How can a small helical protein hold on to a surface that mixes greasy leucine and methionine side chains with charged groups and exposed backbone? Nonpolar groups need cover from water, while polar groups that lose water need new partners. The surface here belongs to a dinitrogenase iron-molybdenum cofactor biosynthesis domain-containing protein from Paenibacillus.

Target sequence: MRIAFASIDGRHIDGHFGLCTAFSIFELKGGRYRWLESRSVAERQDEAEHDCRMETRVQLIGDCTLLFVCSIGGEAEKRLRQEGIMTLKTESEAEIIPQLDRLLSLMKGDAPLWLLQALRRADKNK

Starting binder, a 64-residue minibinder: MSPEEELARYREILAELREQAREIERQMERAEGRDPEKYRELQDAYQIVAMAIVVYMELIEELQ

Co-folded model of the target and the binder:
Amino acid sequence: MRIAFASIDGRHIDGHFGLCTAFSIFELKGGRYRWLESRSVAERQDEAEHDCRMETRVQLIGDCTLLFVCSIGGEAEKRLRQEGIMTLKTESEAEIIPQLDRLLSLMKGDAPLWLLQALRRADKNK
Amino acid sequence: MSPEEELARYREILAELREQAREIERQMERAEGRDPEKYRELQDAYQIVAMAIVVYMELIEELQ
Repeated sequence: MRIAFASIDGRHIDGHFGLCTAFSIFELKGGRYRWLESRSVAERQDEAEHDCRMETRVQLIGDCTLLFVCSIGGEAEKRLRQEGIMTLKTESEAEIIPQLDRLLSLMKGDAPLWLLQALRRADKNK
Repeated sequence: MSPEEELARYREILAELREQAREIERQMERAEGRDPEKYRELQDAYQIVAMAIVVYMELIEELQ
């Protein structure tokens, strides 16, 4: 599966979803991650509208399951959710690799077991 | 555990996590602009659930 990061330098998660100019794409497979590509936003002279900028970015990462970004507007977040893309907000200048390492730790069962069990118990008690 | 039993368990967990994610999304929508502290708490919970969903989706894909 594919994970998108809003990132200009390919190392740090930065920028607002509606203004970012590049996404770094990683593949998560077989208990490992690998960098796939950087996808640049094609800016056109007549794309001044927010909806056009938002839709361009949504389509650019449409094959991804998860997006990491520093900030995102509610409308854009809802549009991504409609495409099956969950969004995670990070602090400014958070690094990409630590986020991928956390995902791998969860895949190996290194997530706090108490948290996973608590989520399951709470769900069943509803 | 057999691969078939493991797959069934992962799918059950994934369905529970997706339901929890939808509930958190609803609560965040209600708290947005009204209760900033609760909104941040919900964001933290959503991060954990979203990451877990991605993990179980990948585990299921590997077993198929």

All structures and binding changes here are computed, not measured. Each round mutates the baseline, the best binder so far. At the start, the binder's second helix lays Met51, Val54 and Val55 against a patch that includes target Leu66, Leu88, Leu103 and Leu106.

Problem: Would the E12R, Q47N, E58V variant bind better or worse than the starting design?

Solution: Better, by prediction, and it becomes the baseline. On the second helix, Val58 trades glutamate's hydrogen bond to the target's Met1 backbone for packing on Met1 and Leu28, keeping Met107. Asn47 stays on target Leu88 and adds a hydrogen bond to the Lys89 backbone. Arg12, on the first helix, makes no steady contact. The credit cannot be divided.

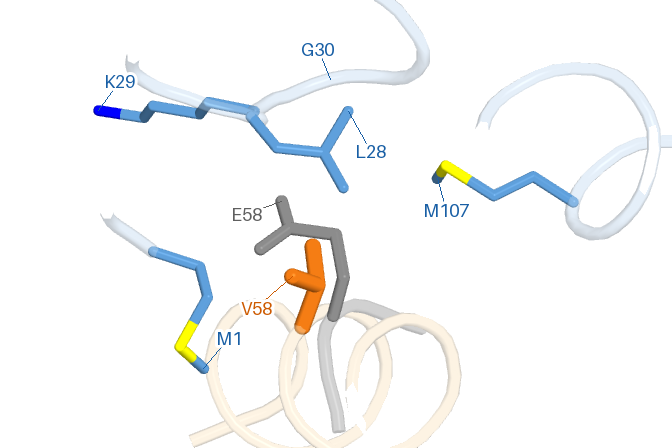
E58V near target Met1, Leu28 and Met107, with the old side chain gray, the new one orange and target residues blue. In every panel, a dashed line is a polar contact in that particular model; the discussion ignores those that don't recur across predictions.

Problem: Should E62D be avoided?

Solution: No, it boosts predicted binding and is carried forward. Near the binder's end, aspartate keeps glutamate's hydrogen bond to the backbone of target loop residue Gly30, and binder Glu61 gains one to the Met1 backbone. The shorter side chain may seat this end more snugly.

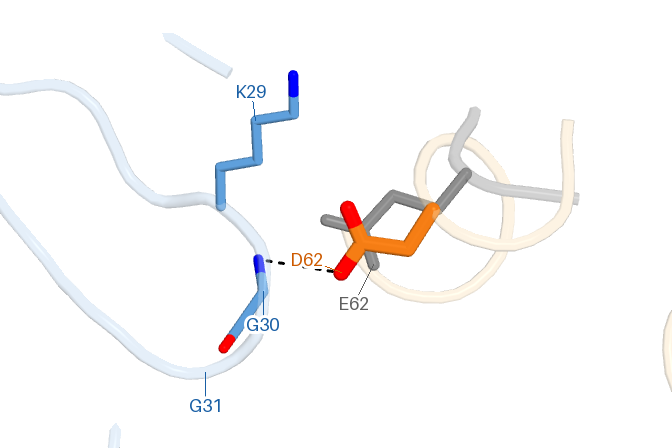
E62D beside target Lys29, Gly30 and Gly31.

Problem: Is V58E with D62E a favourable change?

Solution: No, it is predicted to be strongly unfavourable. Glu58 touches target Met1 but gives up Leu28 and Met107. Glu62 still reaches Gly30, while binder Met57 and Glu61 lose their contacts. A charge probably suits the greasy spot at 58 poorly, though both mutations may contribute.

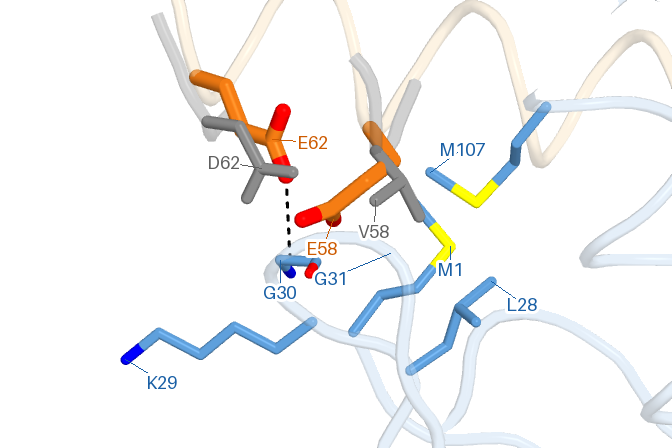
V58E and D62E near target Met1, Leu28, Gly30 and Met107.

Problem: How do N47I and I53M alter recognition of the target?

Solution: Predicted recognition worsens sharply, and no reliable pose emerges. In the baseline, Asn47 bonds to the target's Lys89 backbone and Ile53 rests on Met86. Isoleucine's side chain cannot make that bond, but without a pose the cause stays uncertain.

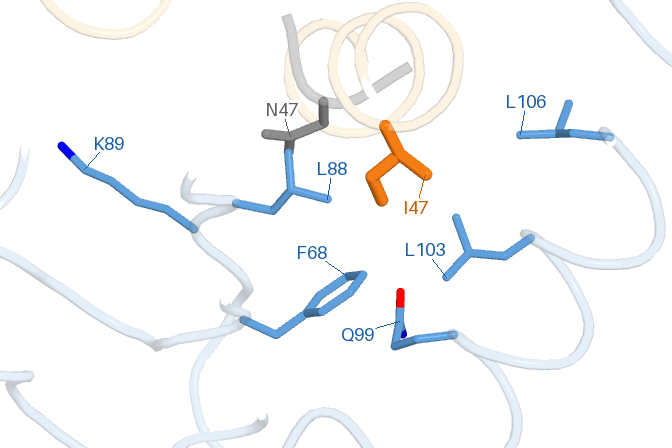
N47I near target Leu88 and Lys89.

Problem: Would R12E, N47Q and D62E together bind better or worse than the baseline?

Solution: Far worse, by prediction. The binder shifts, and Glu12 lacks the salt bridge to target Asp123 that Arg12 makes in this baseline. Glu62 bonds to the Gly30 and Gly31 backbone. Gln47 keeps Leu88 but misses the Lys89 backbone, perhaps because it is too long.

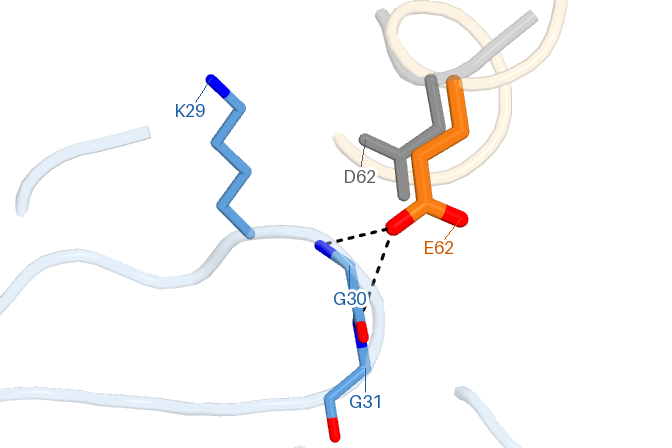
D62E next to target Gly30 and Gly31.

Problem: Should Q20I with D62E be avoided?

Solution: Yes, predicted binding drops. Position 20, on the first helix, only grazes the target around Ala118 with either side chain. Glu62 keeps Gly30, but binder Glu61 loses its bond to the Met1 backbone, which may explain the drop.

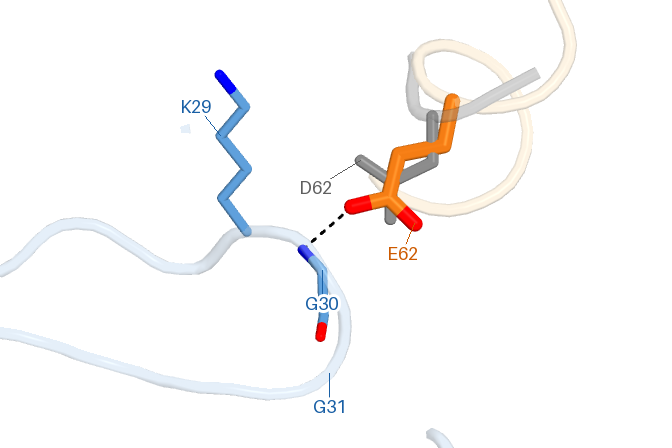
D62E by the target's Lys29 to Gly31 loop.

Problem: Could you say whether Q43Y with I53Y favours binding?

Solution: It is predicted to be very unfavourable, with no dependable pose. Gln43 had rested on target Lys89, and Ile53 on Met86. Either bulky ring might crowd the second helix off the surface.

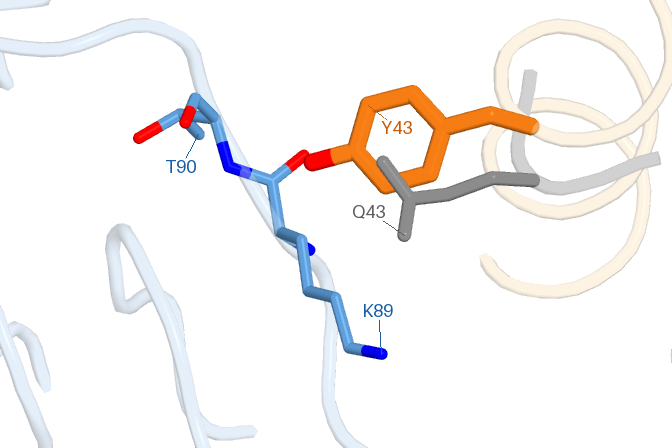
Q43Y beside target Lys89 and Thr90.

Problem: How do E16L and N47D change recognition?

Solution: Modelled recognition worsens. Glu16 packed on target Ala122, which Leu16 merely brushes. Asp47 retains Leu88 but loses the Lys89 backbone bond. Aspartate matches asparagine in size but lacks its hydrogen-donating amide, a plausible cause.

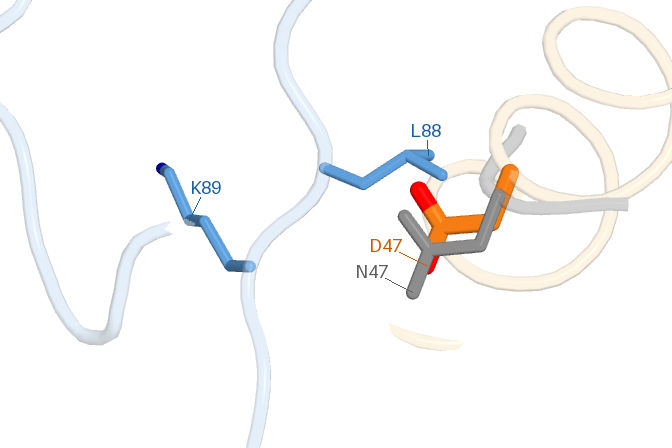
N47D with target Leu88 and Lys89.

Problem: Would E25Q bind better or worse?

Solution: Neither; the prediction is about the same, so the baseline stands. On the first helix, Gln25 still lies against target Arg81 but forms no salt bridge. That charge pair apparently adds little.

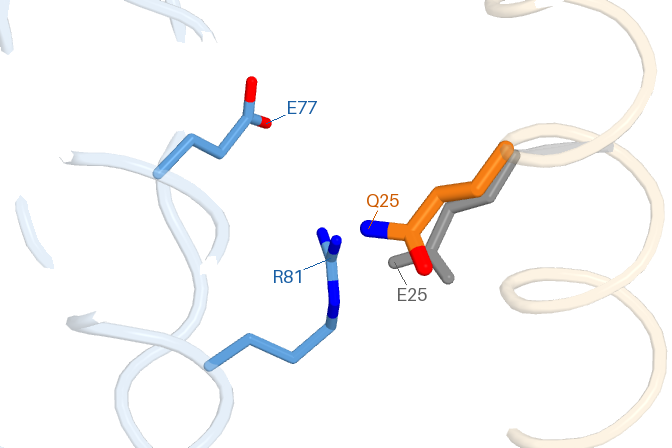
E25Q near target Glu77 and Arg81.

Problem: Should V54E be avoided?

Solution: Yes, predicted binding falls steeply. Val54 sits mid-interface on target Leu66. Glutamate keeps that contact and bonds to Thr65, but binder Met57 loses Met1 and Thr65, and Val58 loses Leu28. The new bond probably cannot repay placing a charge among nonpolar groups and disturbing the neighbours.

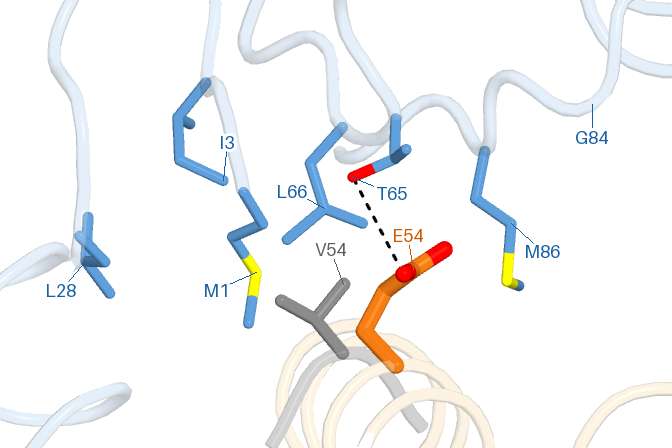
V54E among target Met1, Ile3, Thr65 and Leu66.

Problem: Is the combination R12E, M57I and D62E favourable?

Solution: It is predicted to be neutral and is not kept. The binder shifts, Glu12 loses target Asp123, Ile57 keeps Met1 but not Thr65, and Glu62 bonds to Gly30 and Gly31. Since R12E and D62E are tolerated here, N47Q becomes the likelier culprit in the fifth round, unless Ile57 compensates.

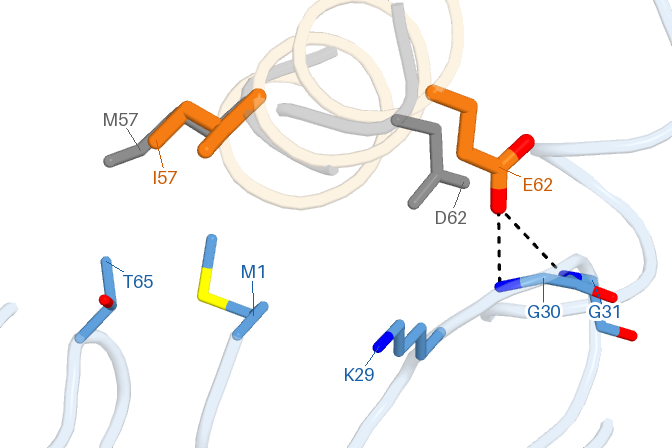
M57I and D62E near target Met1, Thr65, Gly30 and Gly31.

Problem: How does I48A alter recognition?

Solution: Predicted recognition is essentially unchanged. Ile48, on the second helix, packed on target Pro112 and Trp114, whereas alanine only skims Trp114, Leu115 and Ala118. First-helix contacts with target Leu119, Ala122 and Asp123 also vanish, suggesting this flank matters little.

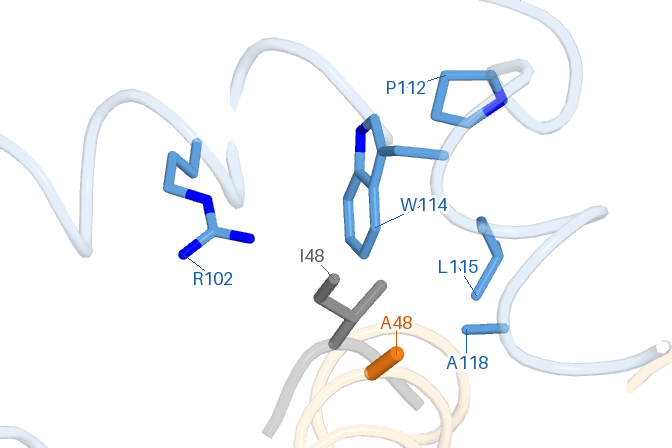
I48A near target Pro112, Trp114 and Leu115.

Problem: Would the E25P, Y46L, M57F variant bind better or worse?

Solution: Much worse, by prediction, and the binder shifts. Pro25 nearly loses target Arg81, Leu46 drops tyrosine's faint contact with Met86 and Thr87, and Phe57 keeps Met1 but not Thr65. Proline may distort the first helix, though no mutation is tested alone.

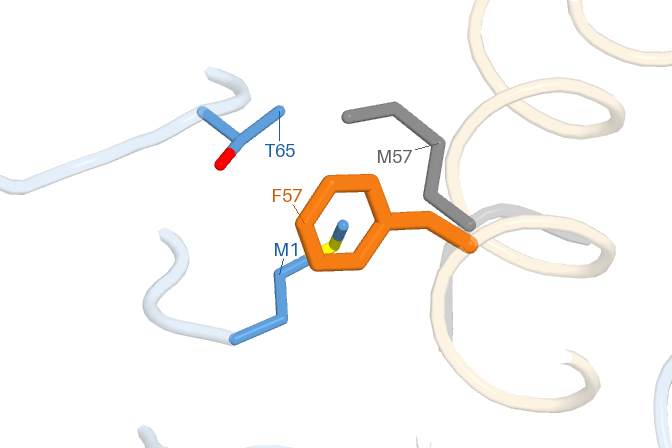
M57F beside target Met1 and Thr65.

Problem: Should I13V be avoided?

Solution: Not necessarily; it is neutral in the model and is left aside. The smaller valine no longer reaches target Leu119, again suggesting that this first-helix contact is dispensable.

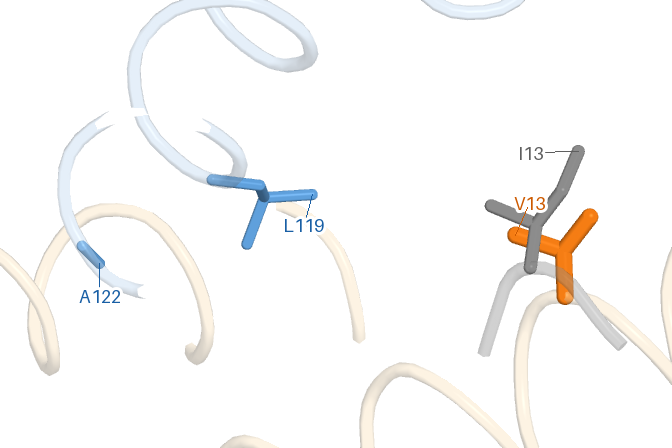
I13V near target Leu119 and Ala122.

Problem: Is Q43V with L59R a favourable change?

Solution: Yes, it is predicted to be favourable and becomes the baseline. Val43 rests on target Lys89 as glutamine did. Leu59 had no steady partner, but Arg59 packs on target Met107 and bonds to the backbone of Leu106, Met107 and Gly109. Arginine suits the free carbonyls at a helix end, a likely benefit, though not isolated. The binder shifts, bringing Val54 onto target Ile3 and shedding first-helix contacts around Ala122.

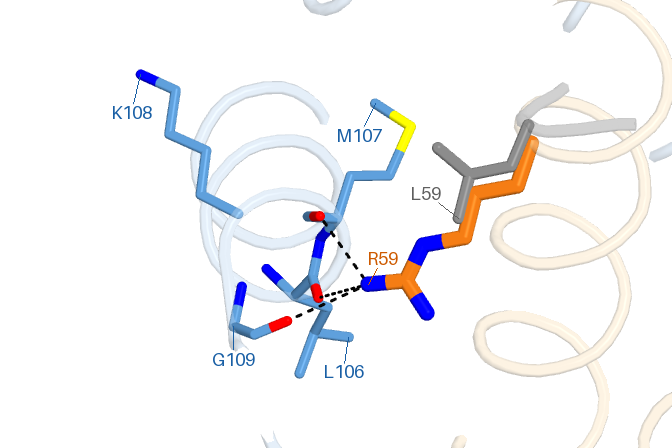
L59R with target Leu106, Met107 and Gly109.

Problem: How does M57L affect recognition?

Solution: Computed recognition stays about the same, and Met57 remains. Leucine keeps target Met1 and loses Thr65, while binder Tyr46 gains Met86. A similarly sized greasy side chain seems sufficient.

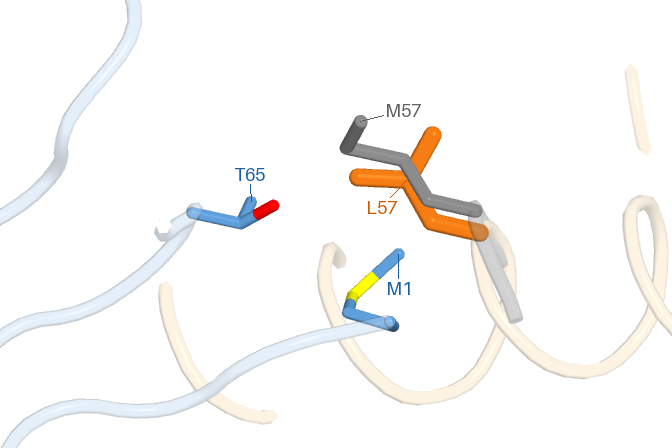
M57L next to target Met1 and Thr65.

Problem: Would A50E with I53E bind better or worse?

Solution: Far worse, by prediction. Both positions still touch target Met86, and Glu50 adds Leu88, but the binder shifts and its Tyr39 and Val43 lose Lys89. Two charges against a nonpolar strand surface are probably costly.

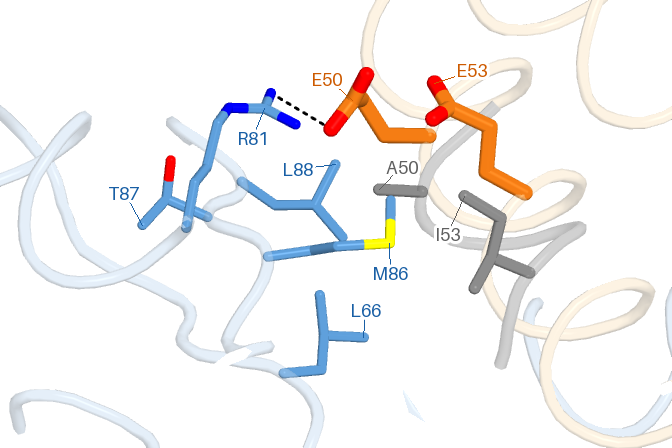
A50E and I53E near target Met86 and Leu88.

The best design carries E12R, Q43V, Q47N, E58V, L59R and E62D. It is predicted to bind far better than the start, with a confidently modelled interface.

Final sequence: MSPEEELARYRRILAELREQAREIERQMERAEGRDPEKYRELVDAYNIVAMAIVVYMVRIEDLQ

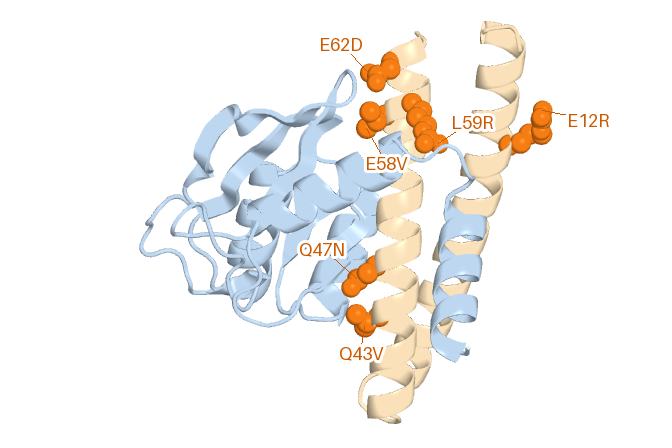
The final complex, with the target pale blue, the binder pale orange and mutated side chains as orange spheres.

The predictions favour a nonpolar stripe along the binder's second helix: Ala50 and Ile53 on target Met86, Met51 and Val55 around Leu106, Val54 on Ile3 and Leu66, and Val58 on Met1, Leu28 and Met107. Position 57 accepts methionine or leucine. Around this stripe, they favour polar side chains that reach target backbone: Asn47 to Lys89, Arg59 to the helix end at Met107, and Glu61 and Asp62 to Met1 and Gly30. Binder Ile13, Ile48 and the charge at 25 appear to matter little.

The clearest thing to avoid is glutamate at 54. On the evidence of combined mutations, the predictions also disfavour charges at 50, 53 and 58, replacing Asn47, tyrosines at 43 and 53, and possibly proline in the first helix.